# Mutating a helical minibinder against a DnaT-like protein

The target was a putative bacterial DnaT-like domain-containing protein, and the binder was a 68-residue minibinder.

Target sequence: MSVTLTDDNSYVALDDANTYFNERLNVQSWDEAEDDDKKRALIMATTALDNLNFAGSKTDADQTLQFPRYDDASIPTEIEQATYESALALLDGVDIEFEKETMNLTEQRIGGVKVGYDSIVPAEHIIAGIPSYKAWLLLKPFLLSPDDIELFRI

Starting binder sequence: DLEEKREEFIELMEEQIKLFLKVLKRKIKRSKKGNKKYGKKFLKRFAKRFLERMIRMIIAFIELVKEQ

Computed backbone of the complex, before any changes:
């Protein structure tokens, strides 16, 4: 019944996440969670990040997770912070599937006419499967951009 | 055109509430089966976030109407 973090299922260790959240405001859901739920959130966050299409290539082709990349030996701080922020959002009650479904209802009812609701729930990170907008901003510089797609066409 | 937008907003709110209640019922059922992921504190935060979203949507719609 115990949850175990490994190098194959999490970008971060629990102790490092605890250190990060000691220095962050608005961490009630992290502080209230049991250790196994904290670990579950970190694993789910890592999976969400790992589904993204990152630029470059894995440092080791056989590694399970997408980071490190480009011959780097370590995982970028931004990836670790995005993992922490995504885990916090999951513990705060964000449900990506629910968020996507409510967005689909909005698009159906408005018929492509955009109303000013985007500022309430930025849609981009939810479509990408990232539960935290802050995490999304940290991740964007690492993503394969439309302009970069042409560089991978040979 | 404003009346149409108002009616569409209300229908959107109703549809989102129906979806929320369906999802909430499912999470409560899974919680009763001992799934710790859907414990009482998580369900409360999930519901609170939905209510806050609905309030923000109402405020945004009011601001849209005021600028007409």
């Amino acid at each position: 019944m115990s949850v175990t973090l490994t190098d194959d299922n999490s970008y971060v260790a629990l102790d490092d996440a605890n250190t990060y959240f000691n220095e962050r405001l608005n961490v009630q859901s992290w502080d209230e969670a049991e250790d196994d739920d904290k670990k579950r959130a970190l694993i789910m966050a890592t999976t969400a990040l790992d589904n993204l299409n990152f630029a470059g290539s894995k440092t080791d082709a056989d590694q399970t997770l997408q980071f490190p990349r480009y011959d780097d030996a370590s995982i970028p701080t931004e990836i670790e912070q995005a993992t922490y922020e995504s885990a916090l959002a999951l513990l705060d009650g964000v449900d990506i599937e629910f968020e996507k479904e409510t967005m689909n209802l909005t698009e159906q009812r408005i018929g492509g006419v955009k109303v000013g609701y985007d500022s309430i729930v930025p849609a981009e990170h939810i479509i990408a499967g990232i539960p935290s907008y802050k995490a999304w901003l940290l991740l964007k510089p690492f993503l394969l951009s439309p302009d970069d797609i042409e560089l991978f066409r040979i | 055109d404003l009346e149409e937008k108002r009616e569409e907003f209300i229908e959107l709110m109703e549809e989102q509430i129906k979806l929320f209640l369906k999802v909430l019922k499912r999470k409560i059922k899974r919680s009763k089966k001992g799934n710790k992921k859907y414990g009482k504190k998580f369900l409360k935060r999930f519901a609170k976030r939905f209510l806050e979203r609905m309030i923000r949507m109402i405020i945004a719609f009011i601001e849209l109407v005021k600028e007409q």

The binder engaged the target with two helices. The first laid nonpolar side chains along the target helix bearing Phe98, Thr102 and Leu105, with salt bridges to target Asp95 and Arg109 at either end. The second also met Phe98, and stretched from target Glu32, past the loop at Gly93, to the loop carrying Tyr117 and Ile120.

Every structure and binding effect described here came from computation, and none was measured. Each round mutated the running best, initially the starting binder, and was judged against it. Mutated residues always belong to the binder.

## Round 1: Phe42 to Leu

Phe42, in the second helix, rested against target Gly93. With leucine in its place, predicted binding rose, and the variant became the running best.

Leu42 packed on target Leu91 instead, and binder Ala60 gained contact with target Gly116. Glycine offers no side chain to pack against, so a leucine partner may have provided a better nonpolar fit.

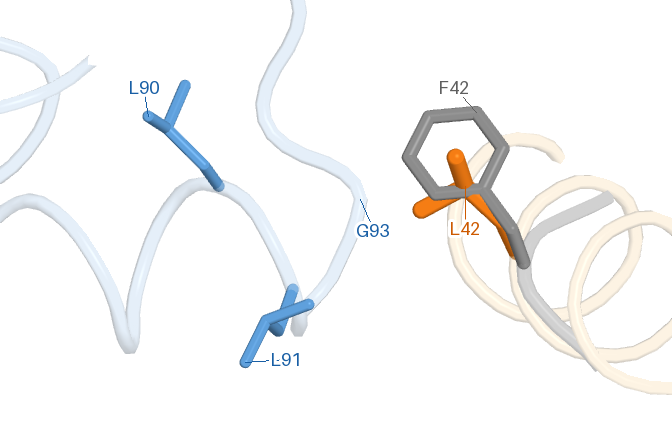
Phe42 to Leu near target Leu90, Leu91 and Gly93, with the old side chain gray, the new one orange and target residues blue. In every panel, a dashed line is a polar contact in that particular model; the text counts only contacts that most of the models share.

## Round 2: Gln16 to Ser and Leu19 to Gln

In the first helix, Gln16 lay against target Thr102 and hydrogen-bonded to Thr106, while Leu19 nestled among target Phe98, Glu101, Thr102 and Leu105. Modelled binding after these mutations was far weaker, and both were dropped.

The binder could no longer be placed reliably. Putting a polar amide in a largely nonpolar patch while shortening its neighbor plausibly undermined the central packing, although the two effects were not separated.

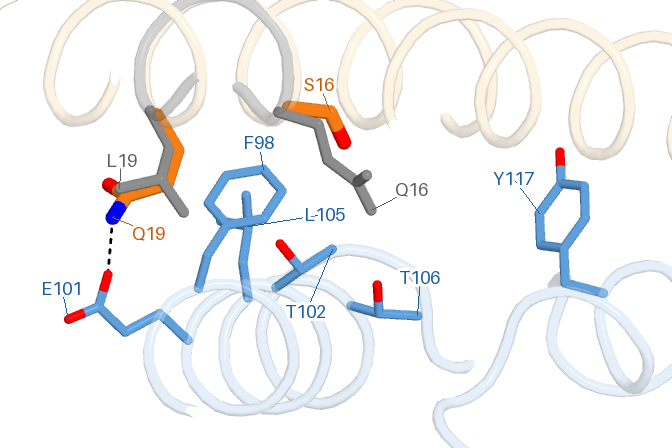
Gln16 to Ser and Leu19 to Gln beside target Phe98, Glu101, Thr102, Leu105 and Thr106.

## Round 3: Leu19 to Met

Leu19, with its contacts from target Phe98 to Leu105, was now mutated alone. Methionine seemed to diminish predicted affinity, so leucine stayed.

Met19 kept the other partners but lost target Leu105, and binder Arg53 and Met57 both left target Tyr117. Nonpolar character was apparently not enough here: branched leucine probably filled the space better than a flexible, unbranched chain.

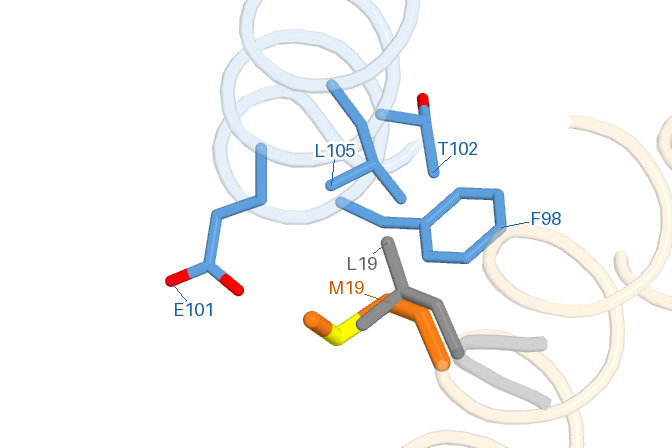
Leu19 to Met among target Phe98, Glu101, Thr102 and Leu105.

## Round 4: Lys27 to Ala and Arg56 to His

Lys27, in the first helix, formed a salt bridge with target Asp95. Arg56, in the second, leaned on target Ile120. The mutations greatly weakened computed binding and were discarded.

No dependable binding arrangement emerged. Alanine cannot pair with aspartate, and histidine is shorter than arginine and usually neutral, so either mutation could have been responsible.

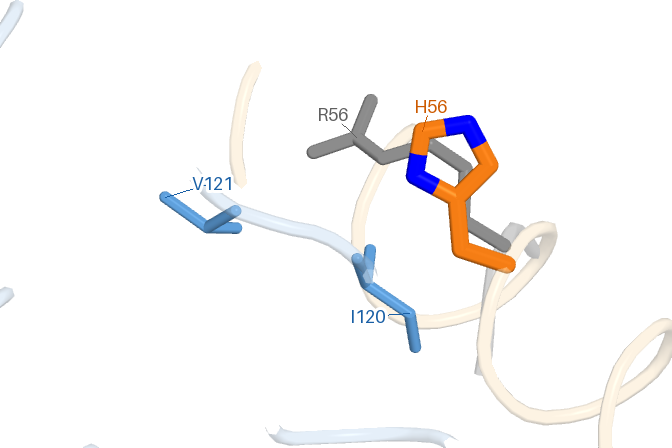
Arg56 to His near target Ile120 and Val121, with the variant superimposed on the earlier design.

## Round 5: Lys27 to Arg and Arg53 to Leu

Lys27 paired with target Asp95. Arg53, in the second helix, formed a salt bridge with target Glu99, hydrogen-bonded to Thr102 and packed on Thr102 and Tyr117. Predicted binding fell sharply, and neither mutation was kept.

The complex was too uncertain for its contacts to be read. Leu53 would leave target Glu99 without its partner, a likely cost. Arg27 preserved the charge, but its different shape may also have mattered.

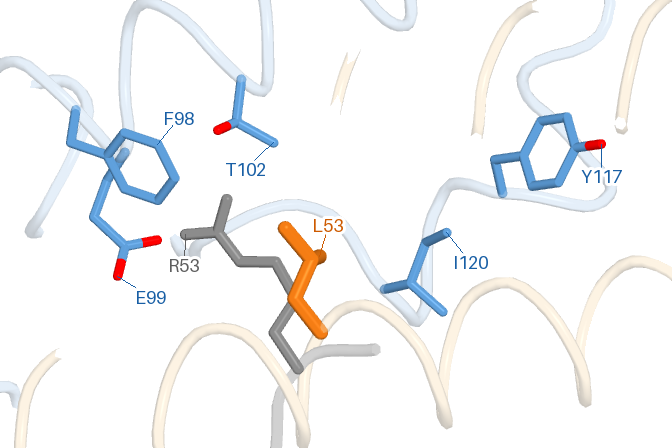
Arg53 to Leu near target Phe98, Glu99, Thr102 and Tyr117.

## Round 6: Glu8 to Asn and Gln16 to Leu

Glu8, early in the first helix, only grazed target Arg109, Ile110 and Val113. Gln16 touched target Thr102 and hydrogen-bonded to Thr106. Modelled binding was stronger afterward, and both mutations entered the running best.

Asn8 remained peripheral. Leu16 gave up the hydrogen bond but packed on target Thr102 and Leu105, extending the nonpolar stripe between binder Leu12 and Leu19. That packing is the likelier explanation, though it was not tested alone.

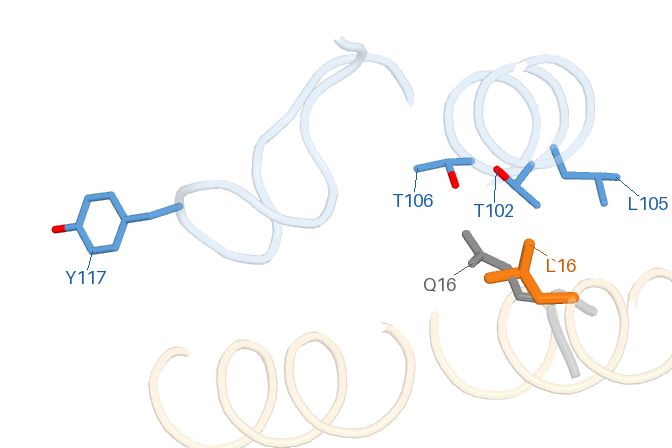
Gln16 to Leu beside target Thr102, Leu105 and Thr106.

## Round 7: Arg45 to Ile and Arg56 to Met

Arg45, in the second helix, packed on target Ser29 and Asp92, paired with Glu32 and hydrogen-bonded to the Leu91 backbone. Arg56 by now just brushed target Ser119. The mutations appeared to reduce predicted affinity greatly and were set aside.

Ile45 retained only target Asp92, Met56 settled on target Ile120, and binder Leu42 lost target Leu91. Isoleucine may have suited this polar patch poorly, since its side chain cannot hydrogen-bond, but the mutation at 56 could share the blame.

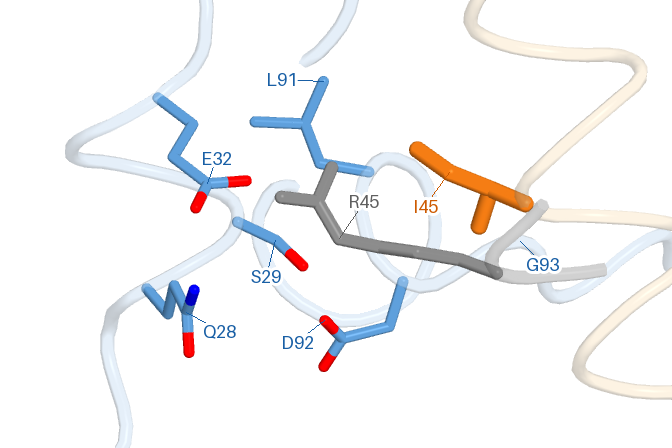
Arg45 to Ile near target Ser29, Glu32, Leu91 and Asp92.

## Round 8: Glu15 to Val and Leu42 to Gln

Glu15, in the first helix, touched target Leu105 and formed a salt bridge with Arg109. Leu42 packed on target Leu91. The pair weakened computed binding and was not retained.

Val15 still reached target Leu105 but could not pair with Arg109, while Gln42 scarcely met Leu91. A charge pair and a nonpolar contact were lost together, and either could explain the decline.

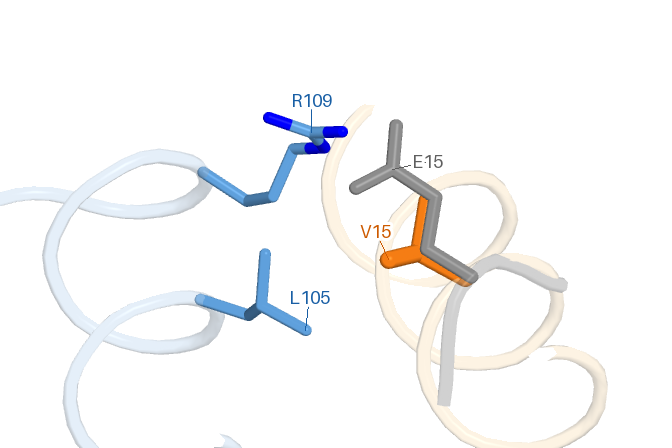
Glu15 to Val beside target Leu105 and Arg109.

## Round 9: Asn8 to Asp and Leu12 to Ser

Asn8 lay at the fringe of target Arg109 and Ile110, whereas Leu12, one turn along, packed among target Leu105, Thr106, Arg109 and Ile110. Predicted binding dropped steeply, leaving the running best unchanged.

Asp8 stayed marginal, and Ser12 kept only target Arg109. Because position 8 contributed so little contact, the loss of leucine's nonpolar bulk was the more probable cause.

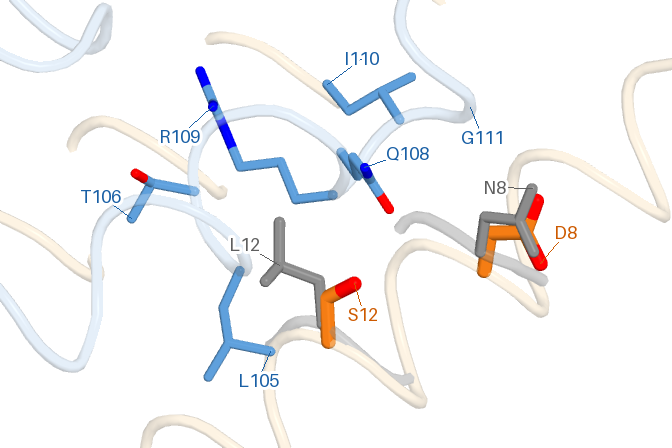
Asn8 to Asp and Leu12 to Ser near target Leu105, Thr106, Arg109 and Ile110.

## Round 10: Lys27 to Glu

Lys27, the partner of target Asp95, was mutated by itself. Modelled binding was far weaker, and lysine was retained.

Glu27 placed a negative charge close to the target's aspartate. With no accompanying mutation, the loss could be assigned to this position, presumably because attraction had become repulsion.

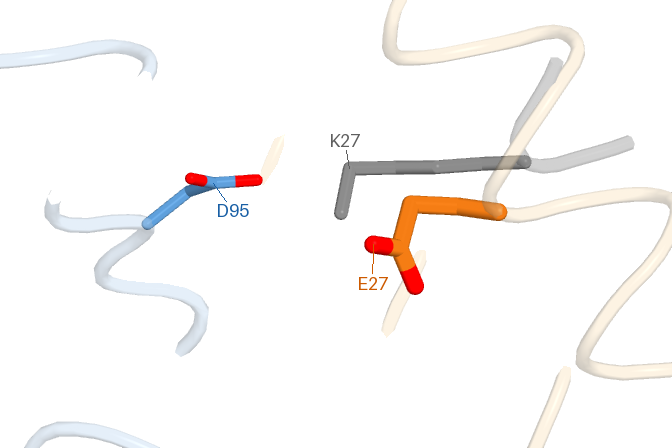
Lys27 to Glu opposite target Asp95.

## Round 11: Leu42 to Tyr and Ala60 to Tyr

Leu42 packed on target Leu91, and Ala60, far along the same helix, skimmed target Val115 and Gly116. The tyrosines seemed to leave predicted affinity about intact and were not adopted.

Tyr42 lay on target Gly93, as the original phenylalanine had, and Tyr60 packed on target Val115. Both sites evidently had room for a ring, although a gain at one might have masked a loss at the other.

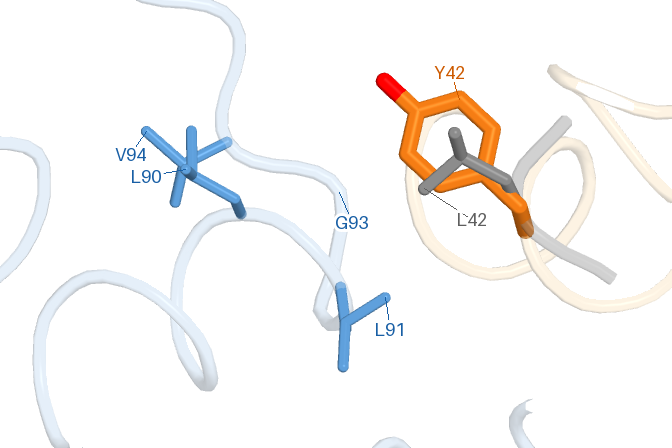
Leu42 to Tyr near target Leu90, Leu91, Gly93 and Val94.

## Round 12: Tyr38 to Ser and Arg53 to Lys

Tyr38, in the second helix, rested on target Ala33 and Asp37. Arg53 paired with target Glu99 and hydrogen-bonded to Thr102. The mutations improved computed binding, and both were carried into the running best.

Ser38 hydrogen-bonded to target Asp37, and Lys53 kept the salt bridge without the bond to Thr102. A small hydroxyl side chain may suit the aspartate better than a bulky ring, and positive charge apparently sufficed at 53. Neither mutation could be credited alone.

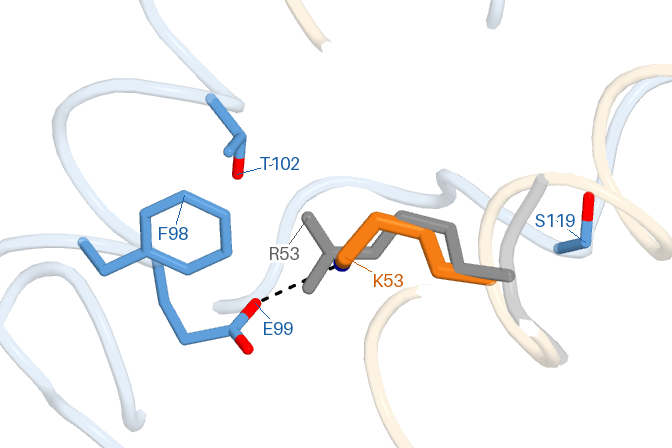
Arg53 to Lys near target Phe98, Glu99 and Thr102.

## Round 13: Lys41 to Arg and Ala60 to Ser

Lys41, in the second helix, made only glancing contact with target Glu32, and Ala60 now packed on target Tyr117. Predicted binding stayed roughly level, so the running best stood.

Arg41 packed on target Glu32 and formed a salt bridge with it, while Ser60 left Tyr117 and merely grazed Gly116. These changes at opposite edges of the interface may have been minor, or may have cancelled.

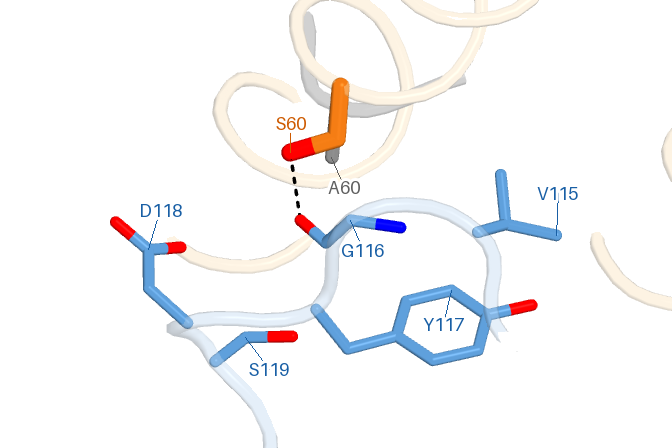
Ala60 to Ser beside target Val115, Gly116 and Tyr117.

## Round 14: Lys41 to Arg and Arg45 to Asn

Lys41 hardly reached target Glu32, whereas Arg45 paired with it and packed on target Ser29 and Asp92. Modelled binding was about the same afterward, and neither mutation was taken up.

Arg41 took over the salt bridge. Asn45 touched target Asp92 and hydrogen-bonded to the Leu91 backbone, which the isoleucine of round 7 could not do. Arginine thus seemed replaceable at 45, at least by a polar residue with Arg41 nearby.

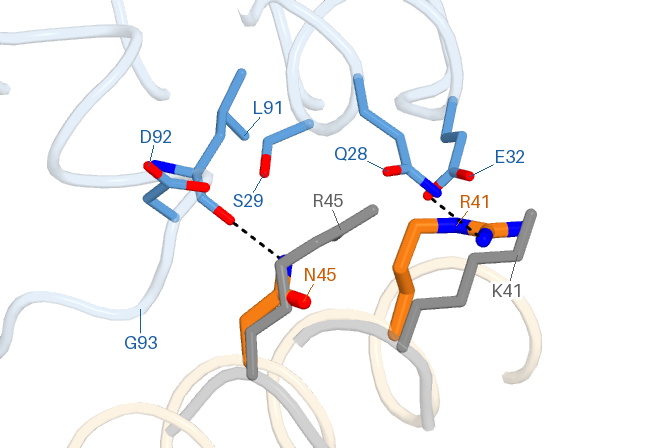
Lys41 to Arg and Arg45 to Asn near target Ser29, Glu32, Leu91 and Asp92.

## Round 15: Leu12 to Tyr and Lys27 to Tyr

Leu12 sat among target Leu105, Thr106, Arg109 and Ile110, and Lys27 paired with target Asp95. The mutations appeared to diminish predicted affinity severely and were rejected.

Tyr12 kept those neighbors and hydrogen-bonded to target Thr106, while Tyr27 hydrogen-bonded to Asp95. Binder Leu19, however, lost target Leu105. A neutral hydrogen bond may have been a poor substitute for the salt bridge, and the ring at 12 may have disturbed adjacent packing.

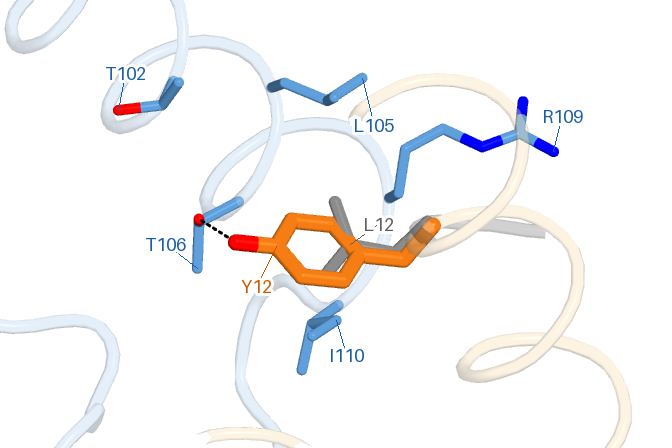
Leu12 to Tyr among target Leu105, Thr106, Arg109 and Ile110.

## Round 16: Lys41 to Arg

Lys41, at the margin of target Glu32, was mutated alone. Arginine had essentially no effect on computed binding, and lysine remained.

Arg41 packed on target Glu32 and hydrogen-bonded to its backbone, contacts that perhaps counted for little at the rim. This suggested that Ser60 and Asn45 had also been roughly neutral in rounds 13 and 14.

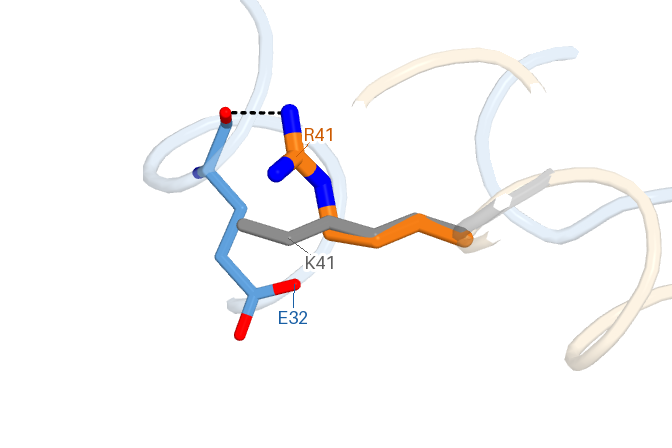
Lys41 to Arg beside target Glu32.

## Round 17: Leu12 to Lys and Met57 to Gln

Leu12 occupied its patch between target Leu105 and Ile110, and Met57, in the second helix, packed on target Ile120. Predicted binding dropped, and both mutations were discarded.

Lys12 kept only target Leu105, and Gln57 shifted to target Thr106 and the Glu107 backbone. Binder Glu11 and Glu15 both lost their salt bridges to target Arg109. Lysine may have repelled that arginine, though the lost nonpolar packing at either position could also have contributed.

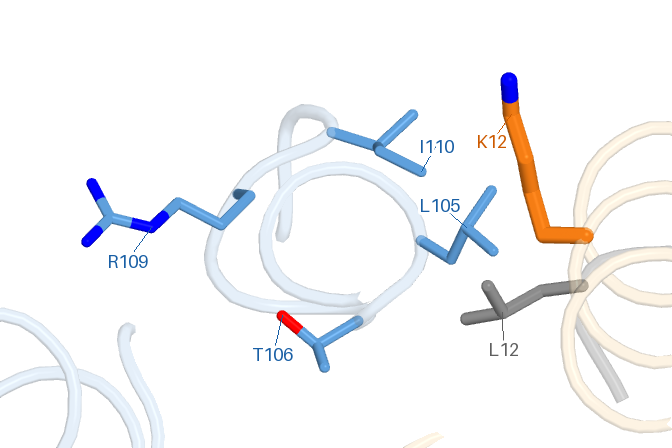
Leu12 to Lys near target Leu105, Thr106, Arg109 and Ile110.

## The resulting design

The best design overall came from round 12 and carried Glu8 to Asn, Gln16 to Leu, Tyr38 to Ser, Phe42 to Leu and Arg53 to Lys. Its predicted binding was far better than that of the starting binder, and its interface was modelled with confidence.

Final binder sequence: DLEEKRENFIELMEELIKLFLKVLKRKIKRSKKGNKKSGKKLLKRFAKRFLEKMIRMIIAFIELVKEQ

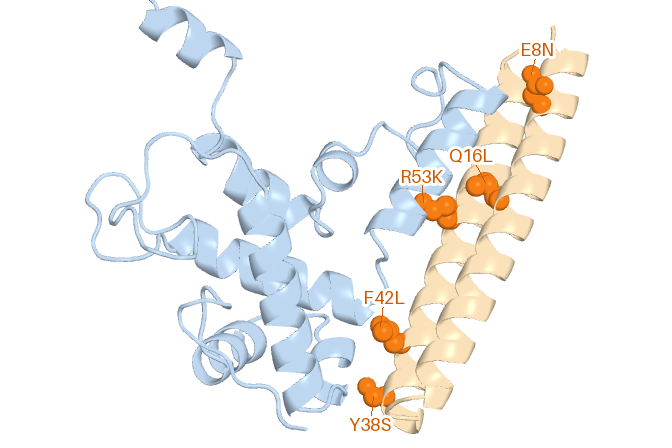
The final complex, with the target pale blue, the binder pale orange and side chains that differ from the start shown as orange spheres.

## What this target wants from a binder

The predictions favor a nonpolar stripe of binder Leu12, Leu16 and Leu19 along target Thr102 and Leu105. Shape mattered, since even methionine fell short at 19. Binder Phe20, Val23, Phe46 and Phe50 completed the packing around target Phe98, but were never mutated. On the second helix, the favored design also set Leu42 against target Leu91 and Met57 against target Ile120.

Around this core, the predictions favor complementary charges: binder Lys27 for target Asp95, lysine or arginine at 53 for target Glu99, and binder Glu11 and Glu15 for target Arg109. Hydrogen-bonding side chains at 38 and 45 appeared to suit the polar edge, while positions 41 and 60 tolerated the substitutions tried.

The clearest thing to avoid is a negative charge at 27, and every variant that replaced this lysine was predicted to bind far more weakly. On the less certain evidence of paired mutations, the predictions also disfavor polar or aromatic residues at 12, glutamine at 19, nonpolar residues at 45 or 53, and replacing Arg56.